Researcher: The target is a type II toxin-antitoxin system RelE/ParE family toxin from an unclassified Brevundimonas.

Target sequence: MAKLRVSRAARADMRGLFRQSVEMFGLRQADAYVASLQDTLDLIATYPKSNRERDDTAPPVRVHPHRAHVIVYALNDQGVLVLRI

Starting minibinder: EEEEEEELEAALISMLLSMLPPLLEYAAKNPGTPKGKEIRRRAVRLKEIIEENPKANPDALFDEIIDLIIAALQ

Folding the sequences together gives this model.
Amino acid sequence: MAKLRVSRAARADMRGLFRQSVEMFGLRQADAYVASLQDTLDLIATYPKSNRERDDTAPPVRVHPHRAHVIVYALNDQGVLVLRI
Amino acid sequence: EEEEEEELEAALISMLLSMLPPLLEYAAKNPGTPKGKEIRRRAVRLKEIIEENPKANPDALFDEIIDLIIAALQ
């Protein structure tokens, strides 16, 4: 299971999504969103190479779908770095 | 508008408090592990935020939720 870190930009993305979830749907649905995101990040950390590496970016990234968004991450020898959500 | 921010802060604190019990159980059973240590650090930080009481920036509360997610994945 690869170590997973979250970039400054991805933290801001997560803050926006969590705020939106609480404001639009209330605490119960926000809890469900957080749990779903945890499951998806766990899947990425467990199988980080299952998503194809894209070569049209610098640095190369991988993408994984989550709900109506995608999780953009890089994989290197230090593990997974989540770049955007 | 001020009322909405207080409501958001209370909701975020409630979410954090609901996430902690299973993680703290893990940390109690696994005290010397990096994951257990990180979970305890997050719990101490949340206690500090709650006791500090004056307005924690909602971003700080969101960051604590994110840090718990990351800790759970260690």

All structures and outcomes here are predictions, untested by experiment.

The first variant is Ile65Thr/Ile66Met, in binder helix 3. Ile65 rests on target Phe18, and Ile66 on target Arg11 and Met14. What happens?

Modeller: It ranks far below the start, with no reliable placement on the target. This patch probably prefers branched hydrophobic side chains, though either mutation could be responsible.

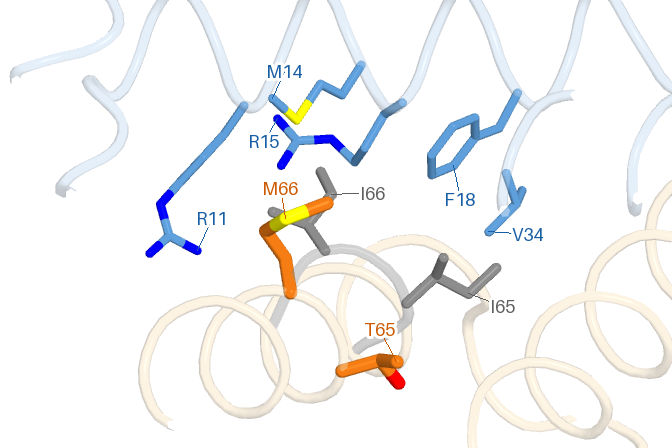
Ile65Thr/Ile66Met near target Arg11, Met14 and Phe18, with old side chains gray, new ones orange and target residues blue. Throughout, dashed lines are the polar contacts of just the one model drawn; the text goes by what most predictions agree on, which may be fewer bonds.

Researcher: Further along that helix, Leu73 touches target Met1, Leu4, Leu41 and Asp42. What about Leu73Ile?

Modeller: That ranks lower, and its docking is uncertain. Branching closer to the backbone may fit less well in this setting.

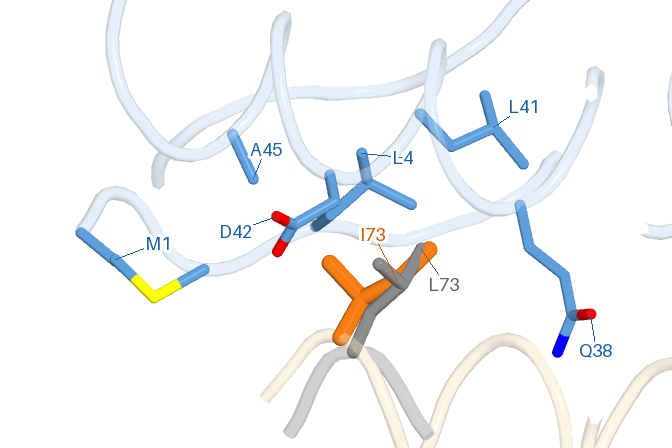
Leu73Ile beside target Met1, Leu4, Leu41 and Asp42.

Researcher: And Gln74Asn, where the binder's tail grazes target Lys3 and Leu4?

Modeller: It is computed to be unfavorable. Asn74 meets Lys3 and hydrogen-bonds to the Leu4 backbone, but losses elsewhere, including binder Asp63's salt bridge to target Arg11, may outweigh that.

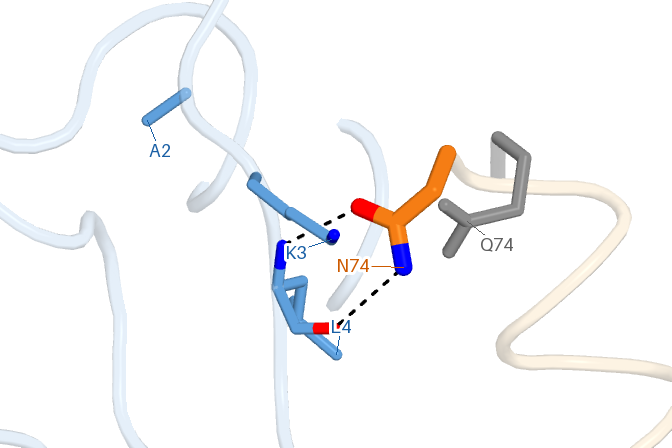
Gln74Asn near target Ala2, Lys3 and Leu4.

Researcher: Ile66Val/Ile70Ala changes Ile66 again, along with the residue covering target Val6. How does it fare?

Modeller: It ranks far lower, without a dependable pose. Both side chains shrink, presumably burying less of the target's surface.

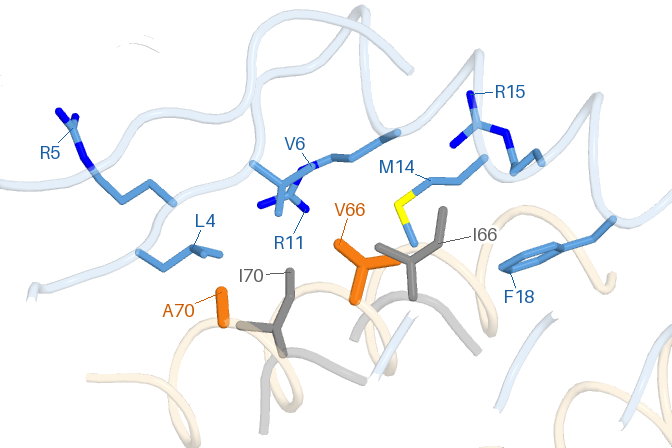
Ile66Val/Ile70Ala facing target Val6, Arg11 and Met14.

Researcher: Tyr26Glu/Leu73Ile pairs the earlier Leu73 swap with a helix 1 position that has no steady target contact. The result?

Modeller: It ranks higher than the start and becomes the best design so far. Ile73 sits on target Leu41 and Asp42, while binder Ile65 and Ile66 reach target Val34 and Phe18, respectively. Since Leu73Ile alone ranks lower, Glu26 appears to make the difference, though its contacts don't explain how.

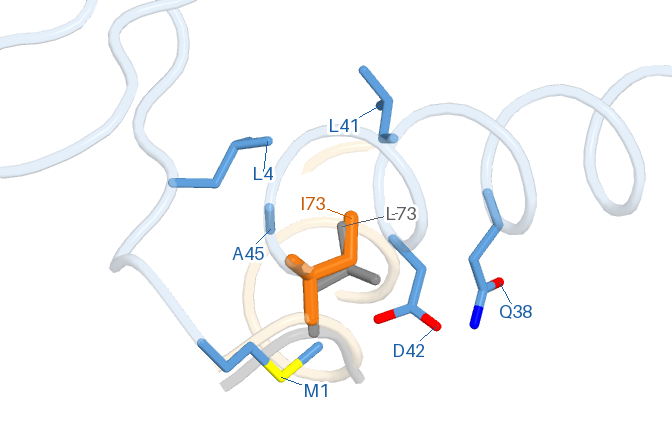
Leu73Ile with target Leu4, Leu41 and Asp42.

Researcher: On that background comes Met15Ser/Gln74Asn. Met15, in helix 1, lies against target Leu27, Ala30, Asp31 and Val34, and Gln74 now hydrogen-bonds to the target's Leu4 backbone.

Modeller: The pair is computed to be strongly unfavorable. Asn74 keeps that bond, while Ser15 touches target Phe18 and hydrogen-bonds to Asp31, probably a poor exchange for methionine's hydrophobic reach.

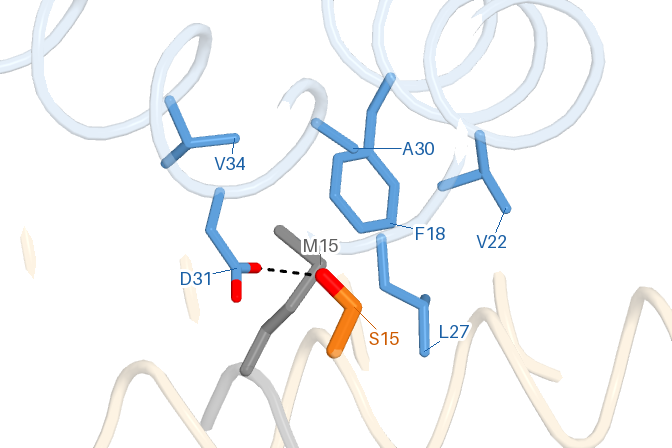
Met15Ser among target Phe18, Leu27, Ala30, Asp31 and Val34.

Researcher: What of Ile66Thr/Ala72Gln in helix 3? Ile66 contacts target Arg11, Met14 and Phe18, and Ala72 just brushes target Gln38.

Modeller: It ranks much lower, and no convincing complex emerges. Threonine's hydroxyl may suit that greasy patch badly, but Gln72 could contribute.

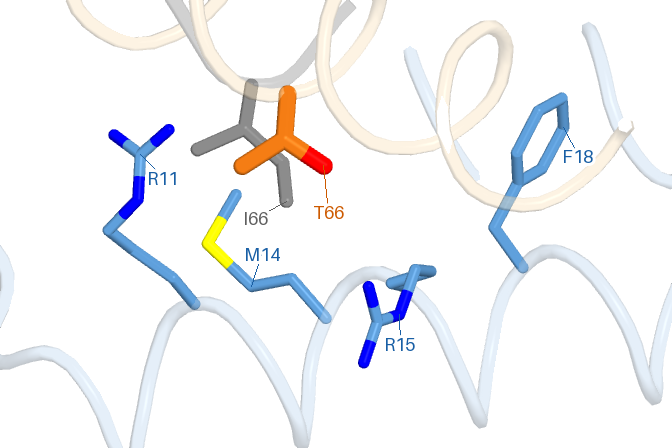
Ile66Thr near target Arg11, Met14 and Phe18.

Researcher: In the same helix, Phe62 lies across target Arg15, Phe18 and Arg19, and Asp67 forms a salt bridge with target Arg11. What does Phe62Met/Asp67Lys do?

Modeller: The variant ranks far lower and cannot be placed reliably. It removes a flat packing surface and puts a positive charge near arginine, and either could hurt.

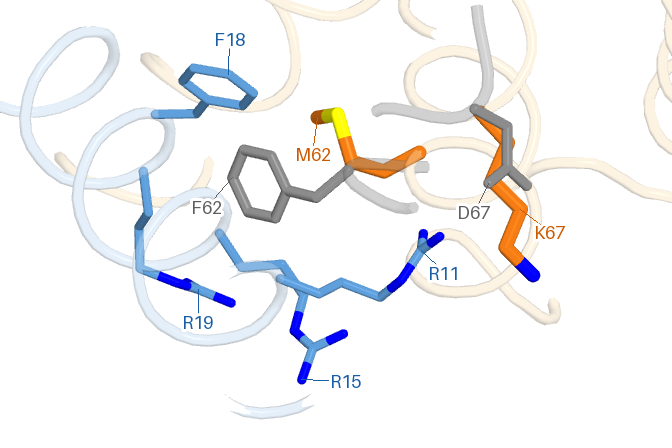
Phe62Met/Asp67Lys laid onto the earlier design's pose, near target Arg11, Arg15, Phe18 and Arg19.

Researcher: And Leu12Ala/Gln74Asn? Leu12, in helix 1, skims target Val22, and Gln74 has its bond to target Leu4.

Modeller: This ranks higher, so both mutations carry forward. Ala12 makes no steady contact, and Asn74 keeps the bond while adding target Lys3. Binder Ala11 and Ser14 now meet target Val22 and Leu27, respectively. Gln74Asn alone is unfavorable in the starting design, so the gain may involve helix 1 settling differently.

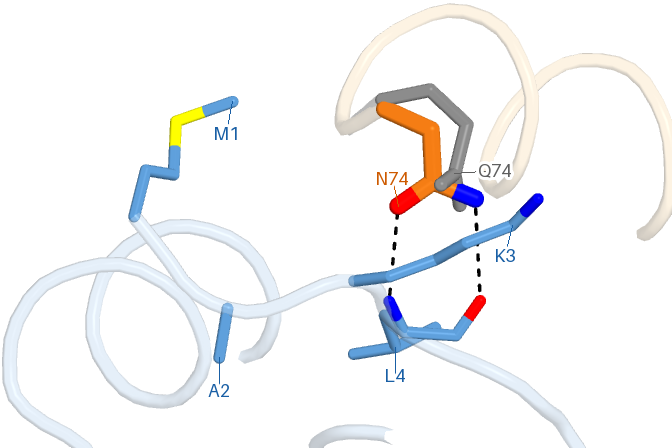
Gln74Asn beside target Met1, Ala2, Lys3 and Leu4.

Researcher: Next is Leu8Lys/Ile73Leu. Leu8, in helix 1, covers target Arg19, Val22 and Glu23, and Ile73 touches target Leu41 and Asp42.

Modeller: It ranks far below the best design so far. Leu73 adds target Leu4, but Lys8 hardly reaches Arg19. Lost hydrophobic packing and charge repulsion are plausible causes.

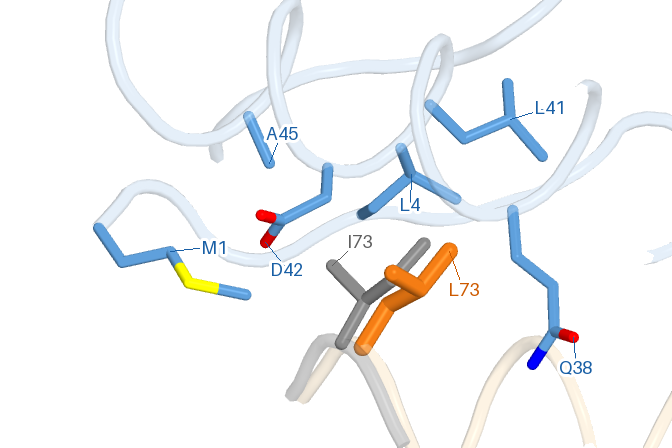
Ile73Leu near target Leu4, Leu41 and Asp42.

Researcher: How about Ser14Gln/Ser18Asn in helix 1? Ser14 touches target Leu27, while Ser18 only grazes target Asp31.

Modeller: The pair is computed to be favorable and is kept. Gln14 stays on Leu27, and Asn18 hydrogen-bonds to Asp31. The longer amides probably span the gap better.

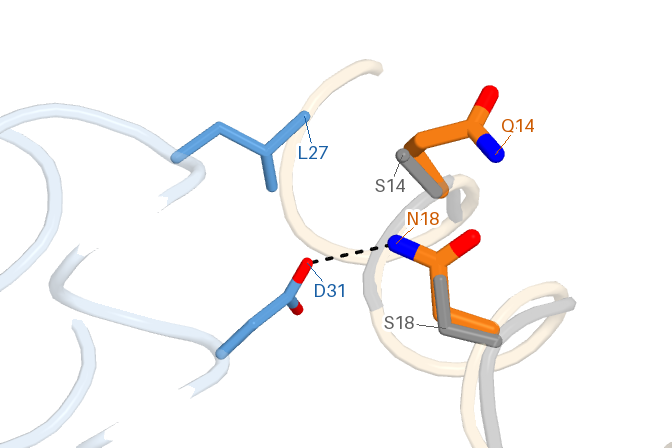
Ser14Gln/Ser18Asn opposite target Leu27 and Asp31.

Researcher: Then Leu8Tyr/Met15Ser, with Leu8 on target Arg19, Val22 and Glu23, and Met15 now on target Leu27 and Ala30?

Modeller: That ranks much lower. Tyr8 retains leucine's partners, whereas Ser15 leaves Ala30 and bonds to target Asp31. Binder Asp63 also loses its salt bridge to target Arg11, suggesting that the disturbance spreads.

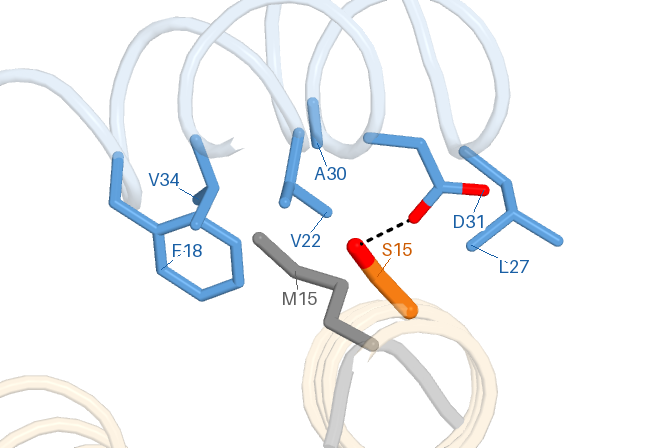
Met15Ser near target Phe18, Leu27, Ala30 and Asp31.

Researcher: Gln14 rests on target Leu27, and Asp63, in helix 3, pairs with target Arg11 and Arg15. What about Gln14Trp/Asp63Gln?

Modeller: It is computed to be highly unfavorable, with no trustworthy pose. Neutral glutamine cannot form those salt bridges, and tryptophan's bulk may also interfere.

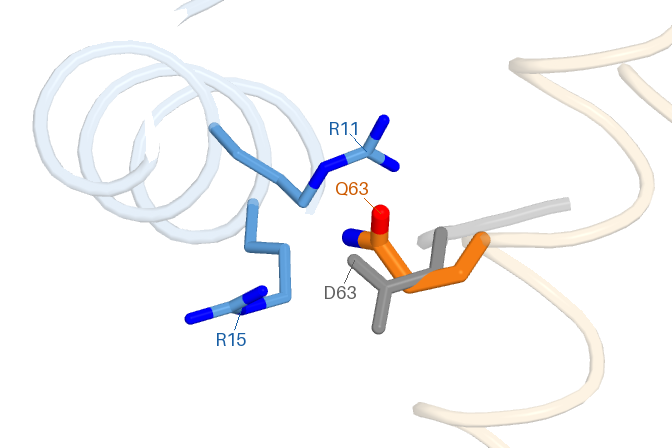
Asp63Gln laid onto the earlier design's pose, beside target Arg11 and Arg15.

Researcher: What does Met15Ser do alone, at that contact with target Leu27 and Ala30?

Modeller: By itself it ranks far lower. Ser15 bonds to target Asp31, but the methionine's packing disappears, as does binder Ile65's contact with target Phe18. This isolates Met15 as important, probably as a hydrophobic anchor that a hydrogen bond cannot replace.

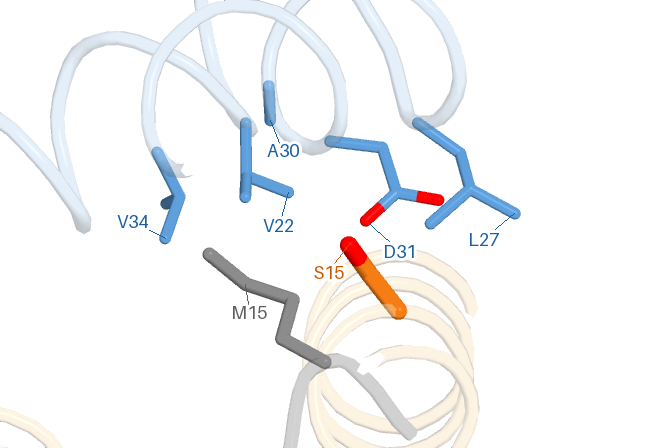
Met15Ser facing target Leu27, Ala30 and Asp31.

Researcher: And Ala11Leu/Ile66Met? Ala11 sits against target Val22, and Ile66 against target Arg11, Met14 and Phe18.

Modeller: Together they are computed to be very unfavorable. Leu11 scarcely meets Val22, Met66 keeps only Met14, and binder Glu5 loses its salt bridge to target Arg19. The new shapes may shift both helices on the target.

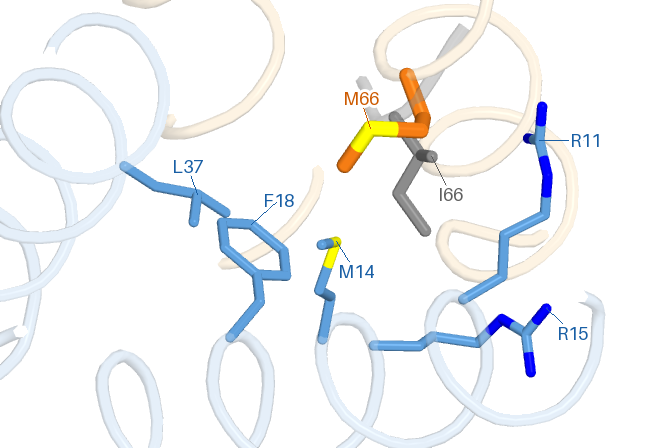
Ile66Met among target Arg11, Met14 and Phe18.

Researcher: Glu1Ser alters the binder's first residue, a loop position with no steady target contact. How does it compare?

Modeller: It ranks higher and is retained. Ser1 has no steady partner either, so the contacts leave this gain unexplained.

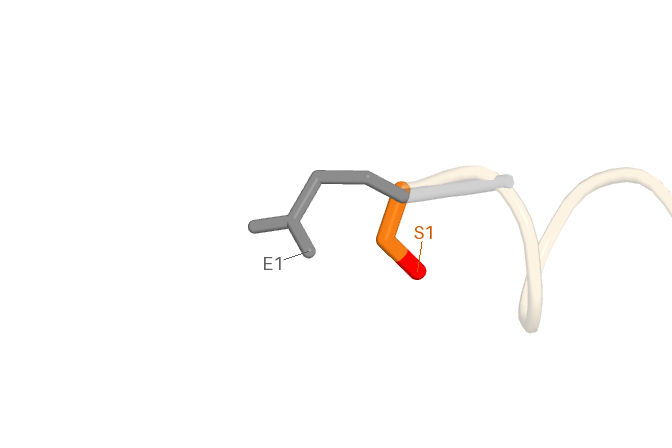
Glu1Ser, with no target residue close enough to be drawn.

Researcher: Which design is best overall?

Modeller: The one carrying Glu1Ser/Leu12Ala/Ser14Gln/Ser18Asn/Tyr26Glu/Leu73Ile/Gln74Asn. It ranks far above the start and has a confidently predicted interface.

Final sequence: SEEEEEELEAAAIQMLLNMLPPLLEEAAKNPGTPKGKEIRRRAVRLKEIIEENPKANPDALFDEIIDLIIAAIN

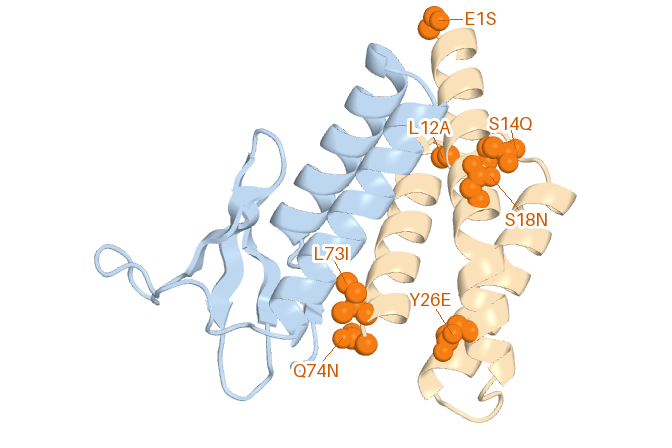
The final complex, with the target pale blue, the binder pale orange and side chains that differ from the start as orange spheres.

Researcher: So what does this target want from a binder?

Modeller: The predictions favor a hydrophobic face edged with acids. On binder helix 3, that means aromatic Phe62 and isoleucines at 65, 66 and 70, covering target Phe18, Met14, Val34 and Val6. Binder Asp63 and Asp67 pair with target Arg11, Asp63 also with target Arg15, and binder Glu5 and Asp59 with target Arg19.

On binder helix 1, they favor hydrophobic Leu8 and Met15 over target Val22, Leu27 and Ala30, small residues at 11 and 12, and amides at 14 and 18. At the binder's far end, Ile73 and Asn74 are favored only in combination with other mutations.

They argue against serine at 15 and, on the less direct evidence of paired mutations, against replacing Ile66, shrinking the hydrophobic face, removing its neighboring acids or placing lysine opposite the target's arginines.